Reading a nanobody's grip on the YtxJ protein

At the heart of this site sits a glutamate on a β-strand of the target, and four side chains of the binder reach toward it at once. The target is the bacillithiol system redox-active protein YtxJ from Bacillaceae, and the binder is a nanobody (VHH). Structures and effects alike come from computation on the modelled interface, not from experiment, so whether any of these designs really binds is unknown.

Target sequence: MKQEVIKNKEEFINIVEANHEFFLLKHSLTCPISAAAHQQYDRFAEETSVPCFILYVQESRELSGHIAEFTGIRHESPQVIQFQEGEAVWHDSHSAITKERLLGV
Starting nanobody: EVQLVESGGGLVQAGGSLGLSCSASGLTFSLYNMGWYRQAPGKQREFVARITRVSYPLYADTVKGRFTISRDNAKNTVYLQMNSLKPEDTAVYYCSSRKATRPRYWGQGTLVTVSS

Backbone model:
């Protein structure tokens, strides 16, 4: 399945309730580092059955802040977070976001 | 040192109710997700319920509608109210705590036995 973009708190909570495990990428539309991370994330998504979601920070600032509050993880962009049963179990950011790193979690 | 101490386990008849509690020490409780897992003999430990650091509750499909998780940050305590109990709910119940992506802490467990 291609990655699904989410925009608001209701969508995020629905995902948390519907998925025992998922990944979320916080992506900046105007940042080259974020574009590289997005490419790595897309390649990872092709090789996993775990649902992969994206938020665009510029379009969803309230959701981005809500996720930082929900998880207790400081906001960064780009940032990927792995969720299991409603809690963040792993995250990484910036140039550390690679397909290899994601597959090894 | 983080310590999680469960209480409230025991023997209960099918269809009955039981309340578990878990007291936490050695942590800033409000920053932690709190949860319950269970392990029946010969089976893997499985997720039962979680209440996040923002007090959002989550449940395994097998317990939805029967179990209720809650937390009291002033008392550093998480609770699991178990209603409409079934023999398949028989297990050792473990309290868990986790802050963000740090290692999970576990209690020693409390035995719940549901008789038919």
């Amino acid at each position: 399945m291609k990655q699904e973009v989410i925009k608001n708190k209701e969508e995020f909570i629905n995902i948390v309730e519907a998925n025992h495990e998922f990944f979320l990428l916080k992506h900046s539309l105007t940042c080259p580092i974020s574009a590289a991370a997005h490419q790595q994330y897309d390649r990872f998504a092709e090789e996993t059955s775990v649902p992969c979601f994206i938020l665009y920070v510029q379009e969803s600032r309230e959701l981005s802040g809500h996720i930082a509050e929900f998880t207790g993880i400081r906001h960064e962009s780009p940032q990927v977070i792995q969720f299991q049963e409603g809690e963040a179990v792993w995250h990484d950011s910036h140039s550390a976001i690679t397909k290899e790193r994601l597959l090894g979690v | 040192e983080v310590q999680l101490v469960e209480s409230g386990g025991g023997l209960v008849q099918a269809g009955g109710s039981l309340g578990l509690s878990c007291s936490a020490s050695g942590l800033t409780f409000s920053l932690y997700n709190m949860g319950w897992y269970r392990q029946a003999p010969g089976k893997q430990r499985e997720f039962v319920a979680r209440i996040t650091r923002v007090s959002y509750p989550l449940y395994a499909d097998t317990v939805k509608g029967r179990f209720t998780i809650s937390r009291d940050n002033a008392k550093n305590t998480v609770y699991l109210q178990m209603n409409s109990l079934k023999p398949e709910d028989t297990a050792v119940y473990y309290c868990s705590s986790r802050k963000a992506t740090r290692p999970r802490y576990w209690g020693q467990g409390t035995l719940v036995t549901v008789s038919s």

That glutamate is the target's Glu87. In the starting model the binder's Asn33 hydrogen-bonds to it, while Arg50, Arg98 and Arg104 form salt bridges with it. Beside this charged spot, the binder's CDR2 runs along target helices carrying Ile13, Val16, Glu17 and Phe70, and its CDR3 lies against the strand from Ala88 to His91. The questions below compare each variant with the parent, meaning the best design so far. A variant predicted to be better becomes the next parent.

1. Imagine a version of this binder that differs from the parent only by Tyr56→Phe, in CDR2. How would its affinity for the target compare? It is predicted to be lower, by a plain margin, and the parent stays. Tyr56 packs on the target's Ile13 and Glu17 and hydrogen-bonds to Glu17. Phe56 keeps the packing and adds Phe70, but has no hydroxyl with which to make that bond. Its loss probably outweighs the extra greasy contact.

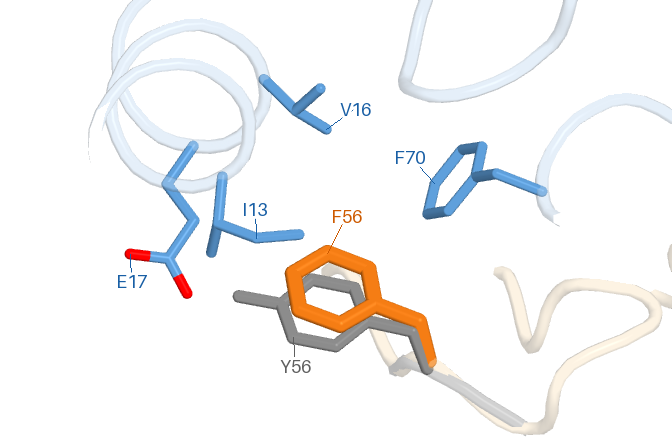
Close-up of Tyr56→Phe, with the old side chain in gray, the new one in orange and the target's Ile13, Val16, Glu17 and Phe70 in blue. These views use one predicted model apiece and draw its polar contacts as dashes; the text counts only contacts that most of the models share.

2. If Thr28→Leu + Arg53→Leu + Val54→Phe + Tyr56→Phe were made, would you call the result a stronger or weaker binder? Much weaker, by prediction, so the parent is kept. Thr28, in CDR1, has no steady contact to lose. Arg53 does: it hydrogen-bonds to the backbone of the target's Glu69 and packs on Phe70 and Gly72, while Val54 packs on Glu69 and Phe70. The variant's model gives no dependable placement for any of these. Tyr56→Phe alone costs less, so the other changes, or the combination, probably add to the damage.

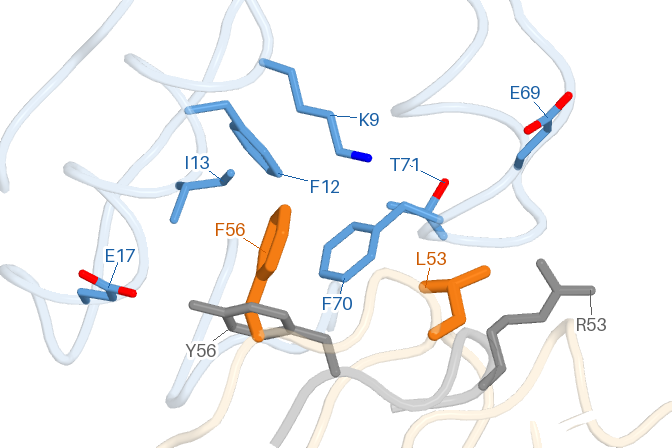
Close-up of Arg53→Leu and Tyr56→Phe, with the target's Lys9, Phe12, Ile13, Glu17, Glu69, Phe70 and Thr71.

3. Is the Arg53→Leu + Val54→Phe + Tyr56→Phe + Thr101→Val variant a stronger binder than the parent? No, the prediction is far weaker, and the parent is unchanged. Three of these changes repeat the previous set. The fourth is in CDR3, where Thr101 packs on the target's Ala88, Val89, Trp90 and His91. Leucine at 53 cannot replace arginine's polar bond to the Glu69 backbone, which may be part of the problem. How much Val101 contributes cannot be separated out.

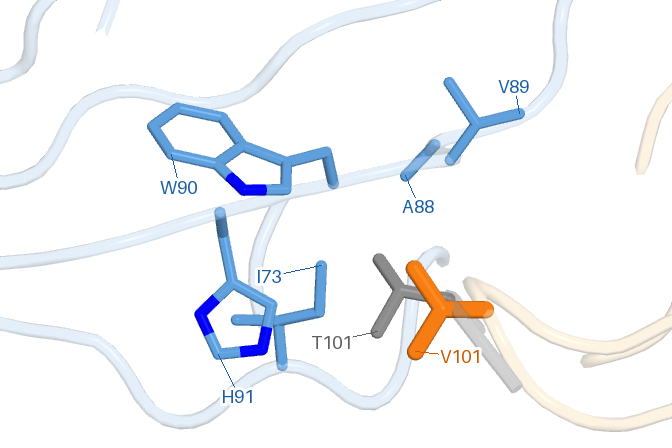
Close-up of Thr101→Val, with the target's Ile73, Ala88, Val89, Trp90 and His91.

4. For binding to the target, is the Arg102→Ser variant an upgrade or a downgrade? Neither; it is predicted to be a sideways move, and the parent stays. Arg102 is in CDR3, yet it makes no steady contact with the target, and neither does Ser102. Removing a large, charged side chain probably matters little where it touches nothing.

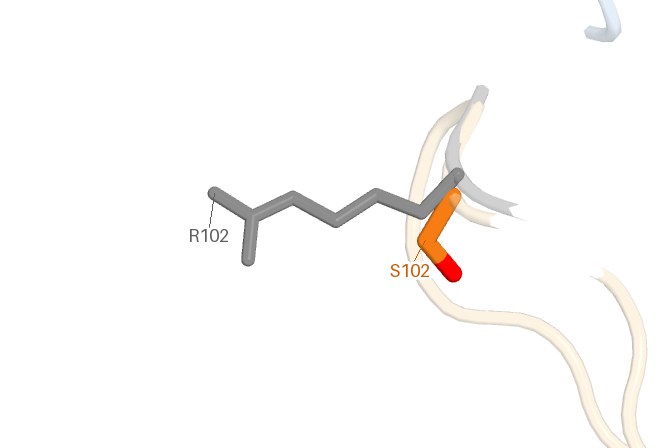
Close-up of Arg102→Ser, with no target residue close enough to be drawn.

5. Would swapping the parent for the Thr52→Asn + Ala100→Thr + Thr101→Ser + Arg104→Gly variant improve our hit against the target? No, it is a severe setback by prediction, and the parent remains. Thr52 packs on the target's Phe70, Thr101 lies along the 88–91 strand, and Ala100 only grazes its neighbors. Arg104 forms a salt bridge with Glu87, which glycine, having no side chain, cannot make. That loss is a likely contributor, but four changes came together and none can be blamed alone.

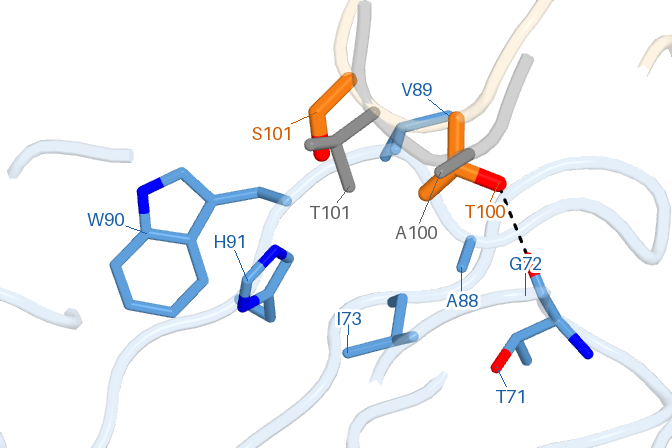
Close-up of Thr101→Ser and Ala100→Thr, with the target's Thr71, Gly72, Ile73, Ala88, Val89, Trp90 and His91.

6. Imagine a version that differs from the parent only by Tyr56→Ile. How would its affinity compare? Far lower, according to the model, so the parent holds its place. Tyr56 offers the target both a ring against Ile13 and a hydrogen bond to Glu17. Isoleucine is greasy but has neither ring nor hydroxyl, and the predicted pose is no longer trustworthy. Phenylalanine, which lacks only the hydroxyl, fares less badly here, suggesting that the aromatic ring itself matters.

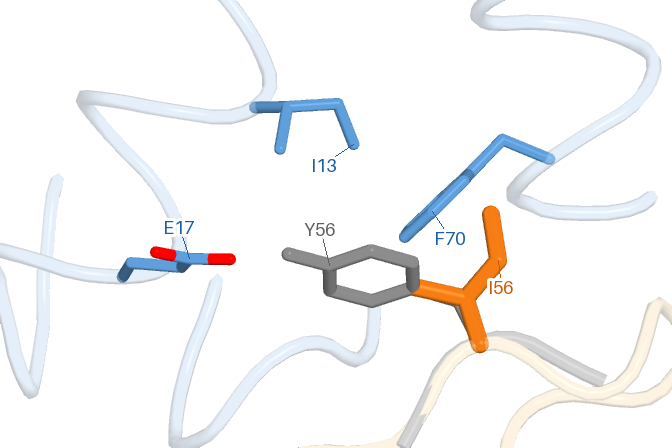
Close-up of Tyr56→Ile, laid onto the earlier design's pose, with the target's Ile13, Glu17 and Phe70.

7. If Arg50→Phe + Arg53→Phe + Tyr56→Leu + Arg98→Lys were made, would the result be a stronger or weaker binder? Much weaker, the computation suggests, and the parent is retained. Arg50, in CDR2, hydrogen-bonds to the backbone of the target's Glu85 and pairs its charge with Glu87. Phenylalanine can do neither, a plausible part of the loss. Arg98→Lys keeps its positive charge, but this crowded set cannot show whether that change would be tolerated alone.

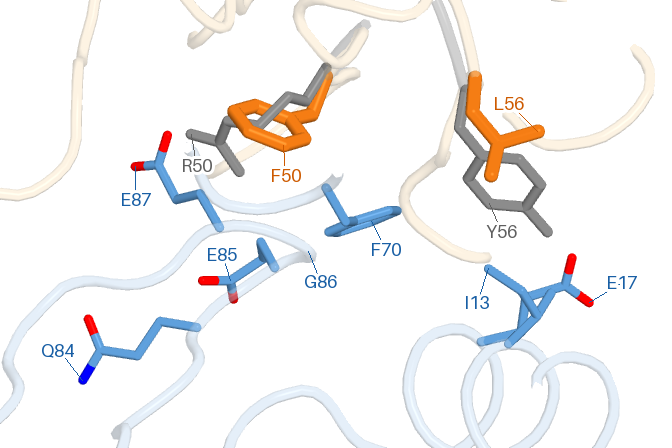
Close-up of Tyr56→Leu and Arg50→Phe, laid onto the earlier design's pose, with the target's Ile13, Glu17, Phe70, Gln84, Glu85, Gly86 and Glu87.

8. Is the Arg50→Glu + Arg53→Tyr + Leu58→Ile + Arg98→Lys variant a stronger binder than the parent? No, it is expected to be far weaker, and the parent stays. Glu50 would put a negative charge where the target already presents Glu85 and Glu87, so repulsion is the likeliest single reason. Leu58, which packs on the target's Val16 and Gly86, changes only in shape, but its own effect is hidden within the set.

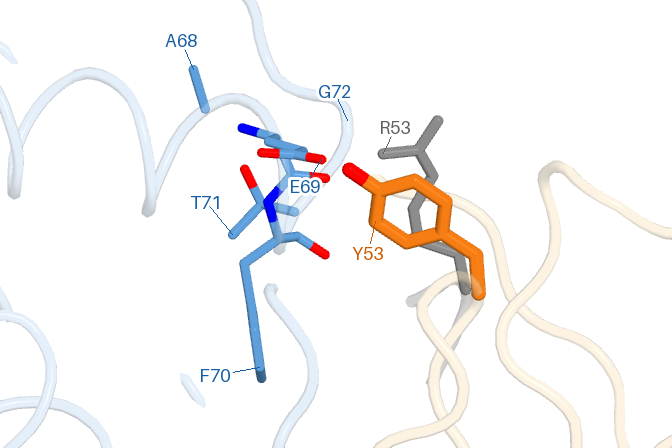
Close-up of Arg53→Tyr, laid onto the earlier design's pose, with the target's Ala68, Glu69, Phe70, Thr71 and Gly72.

9. For binding to the target, is the Thr52→Ser + Val54→Ile + Tyr56→Leu + Arg98→Ser variant an upgrade or a downgrade? A steep downgrade, as modelled; the parent carries on. Thr52→Ser and Val54→Ile are modest swaps. The other two are not: Leu56 lacks the ring and hydroxyl of tyrosine, and Ser98 lacks the charge that Arg98 brings to Glu87. Those losses probably weigh most, though the set does not prove it.

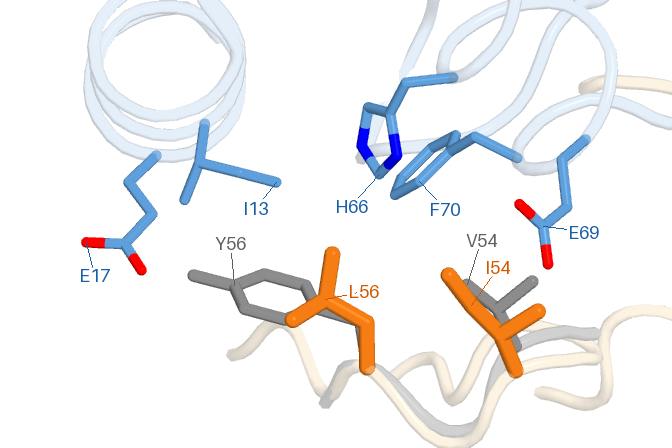
Close-up of Tyr56→Leu and Val54→Ile, laid onto the earlier design's pose, with the target's Ile13, Glu17, His66, Glu69 and Phe70.

10. Would swapping the parent for the Pro57→Glu variant improve our hit against the target? Yes, the prediction is a plain improvement, and this variant becomes the new parent. Neither Pro57 nor Glu57, in CDR2, makes a steady contact with the target. The neighboring Tyr56, however, now also packs on the target's Val16. Replacing a rigid proline may let the loop settle a little differently, but the contacts do not establish that.

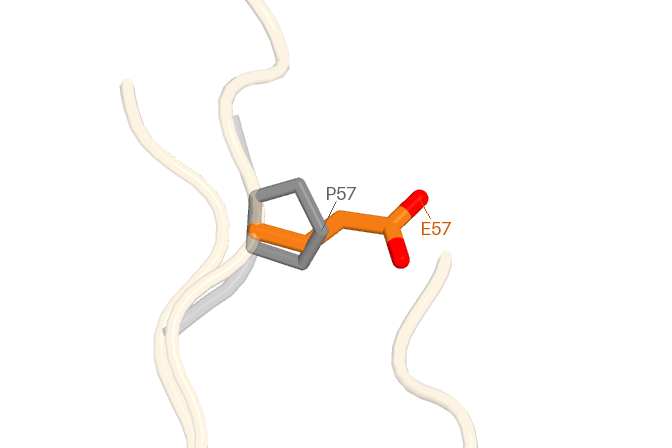
Close-up of Pro57→Glu, with no target residue close enough to be drawn.

11. Imagine a version that differs from the new parent only by Tyr56→Glu. How would its affinity compare? Much lower, by prediction, so the Glu57 parent is kept. Tyr56 now packs on the target's Ile13, Val16 and Phe70 and hydrogen-bonds to Glu17. Glutamate would bring a negative charge to a greasy patch that also holds the acidic Glu17, a poor match on both counts.

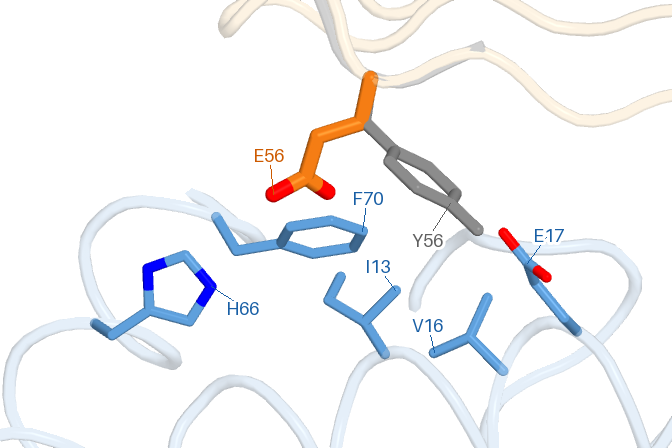
Close-up of Tyr56→Glu, laid onto the earlier design's pose, with the target's Ile13, Val16, Glu17, His66 and Phe70.

12. If Arg50→Met + Arg53→Gln + Arg98→Phe + Ala100→Thr were made, would you call the result stronger or weaker? Far weaker, on the computed ranking, and the parent does not change. Three arginines disappear together. In the parent, Arg50 still pairs with Glu87, while Arg98 packs on Glu87 and Val89. Met50 is long but uncharged, so the lost charge pairing is a reasonable suspect, shared with the other changes.

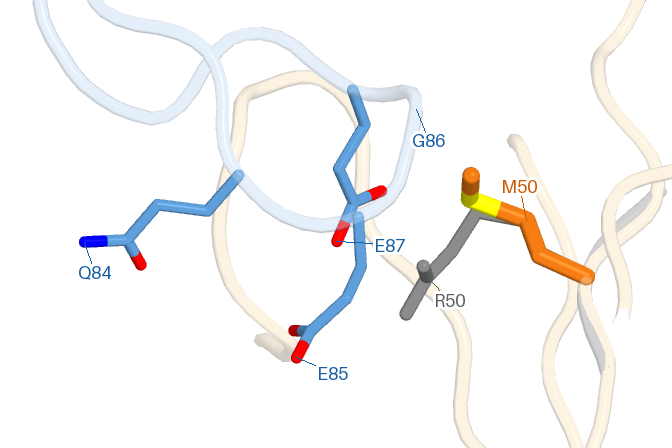
Close-up of Arg50→Met, laid onto the earlier design's pose, with the target's Gln84, Glu85, Gly86 and Glu87.

13. Is the Leu31→Glu variant a stronger binder than the parent? No, it is predicted to be about equivalent, and the parent stays. Residue 31, in CDR1, has no steady contact with the target as either leucine or glutamate. Even a switch from greasy to charged probably counts for little at a position that stands clear of the target.

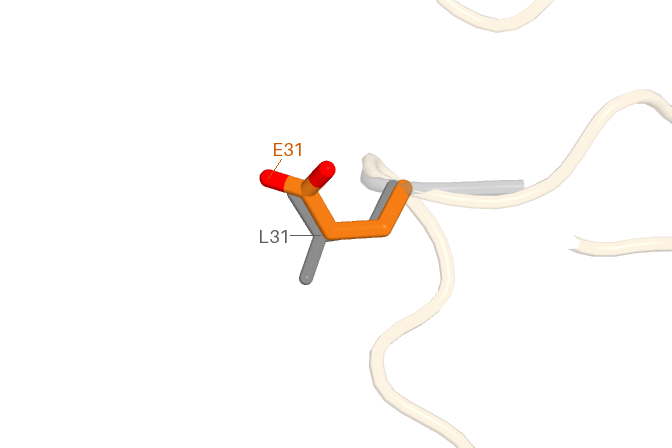
Close-up of Leu31→Glu, with no target residue close enough to be drawn.

14. For binding to the target, is the Arg50→Gln + Tyr56→Lys + Arg98→Pro + Thr101→Ile variant an upgrade or a downgrade? A large downgrade, the model predicts, leaving the parent in place. Gln50 is polar but uncharged, so it cannot restore the salt bridge to Glu87. Lys56 could in principle attract Glu17, yet it offers no aromatic ring to Ile13, Val16 and Phe70. Which loss dominates is unresolved.

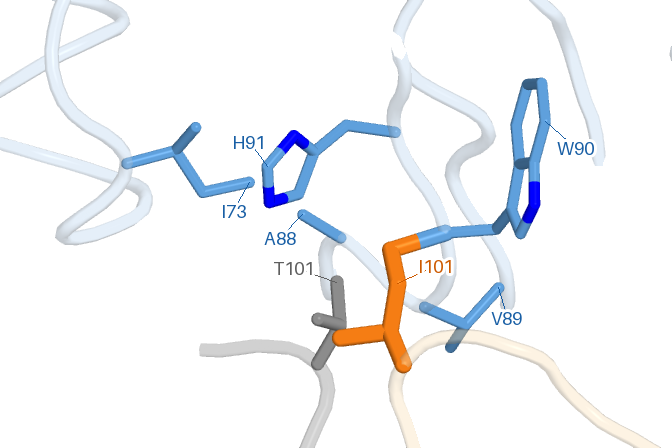
Close-up of Thr101→Ile, with the target's Ile73, Ala88, Val89, Trp90 and His91.

15. Would swapping the parent for the Asn33→Val + Arg50→Lys + Tyr56→Asn + Arg104→Trp variant improve our hit? No, it is a major setback by prediction, and the parent survives. Val33 cannot make the side-chain hydrogen bond that Asn33 makes to Glu87, and Trp104 gives up a salt bridge to the same residue. Lys50 does keep its charge, but is evidently not enough to rescue this set.

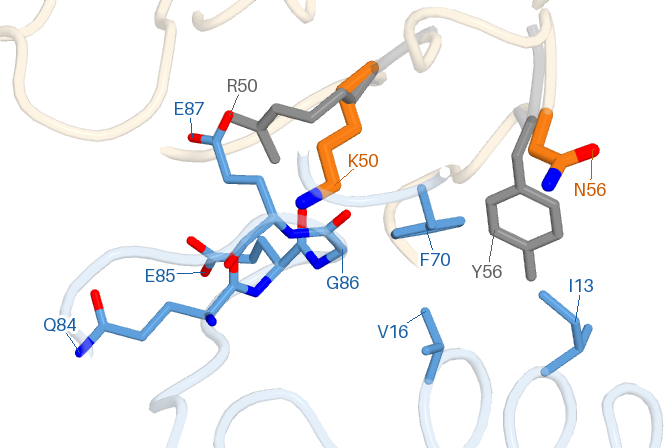
Close-up of Tyr56→Asn and Arg50→Lys, laid onto the earlier design's pose, with the target's Ile13, Val16, Phe70, Gln84, Glu85, Gly86 and Glu87.

16. Imagine a version that differs from the parent by Tyr32→Asn + Tyr56→Phe + Lys99→Glu + Arg102→Ser. How would its affinity compare? Higher, by a plain predicted margin, so it becomes the new parent. Positions 32, 99 and 102 make no steady contact before or after. Phe56 gives up the hydrogen bond to Glu17 but packs on Ile13, Val16, Glu17 and Phe70, and Leu58 gains packing on Glu17. Tyr56→Phe was unfavorable alone in the starting design, so the background or the companion changes may matter; the contacts do not say which.

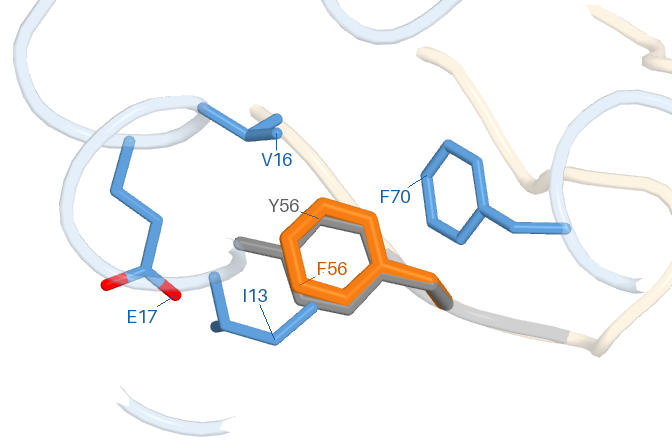
Close-up of Tyr56→Phe, with the target's Ile13, Val16, Glu17 and Phe70.

17. If Arg50→Val were made, would the result be a stronger or weaker binder? Much weaker, by prediction, and the parent stands. This time the change is alone. Arg50 hydrogen-bonds to the backbone of Glu85 and both packs on and pairs with Glu87. Valine is short and uncharged, so it can replace neither polar link, and the modelled pose loses its reliability.

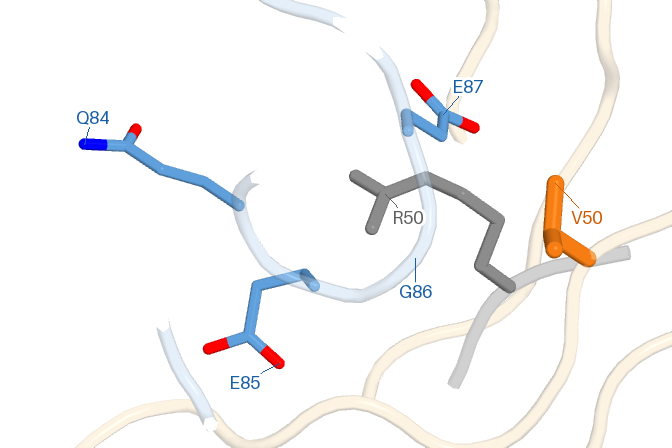
Close-up of Arg50→Val, with the target's Gln84, Glu85, Gly86 and Glu87.

The overall best is therefore the variant from question 16, which carries Tyr32→Asn, Tyr56→Phe, Pro57→Glu, Lys99→Glu and Arg102→Ser relative to the start. It is predicted to be far better than the starting design.

Final nanobody: EVQLVESGGGLVQAGGSLGLSCSASGLTFSLNNMGWYRQAPGKQREFVARITRVSFELYADTVKGRFTISRDNAKNTVYLQMNSLKPEDTAVYYCSSREATSPRYWGQGTLVTVSS

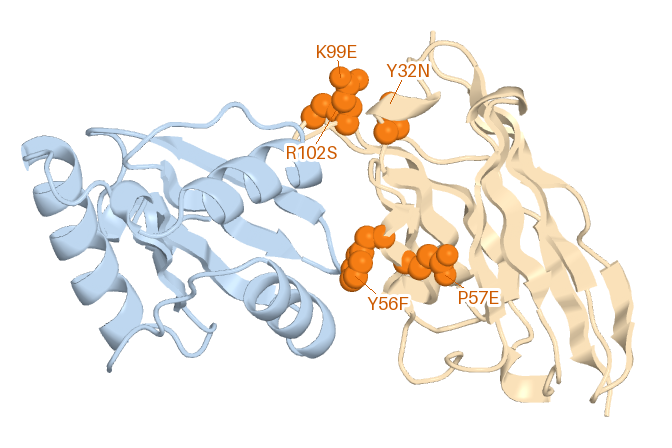
The whole final complex, with the target in pale blue, the binder in pale orange and the side chains that differ from the start as orange spheres.

What, then, does this target want from a binder? The predictions favor positive charge facing Glu87, above all an arginine at 50. Losing it for valine alone is costly, and every set that replaced it, even with lysine, fared badly. Arg98 and Arg104 also serve this acidic spot, and Asn33 adds a hydrogen bond, but these three were changed only within sets, so their separate worth is uncertain.

Position 56 calls for an aromatic ring against Ile13, Val16 and Phe70. Isoleucine and glutamate each fail there alone, whereas phenylalanine is worse alone in the start yet present in the best design. Arg53, Val54, Leu58 and Thr101 fit their surroundings well enough to be worth keeping, though again the evidence comes from combined changes.

Positions clear of the target are freer: 31 and 102 each accept a change with little effect, and Glu57 is favored without touching the target. What to avoid is acid at 50 or 56, loss of the arginine at 50, and several contact residues replaced at once.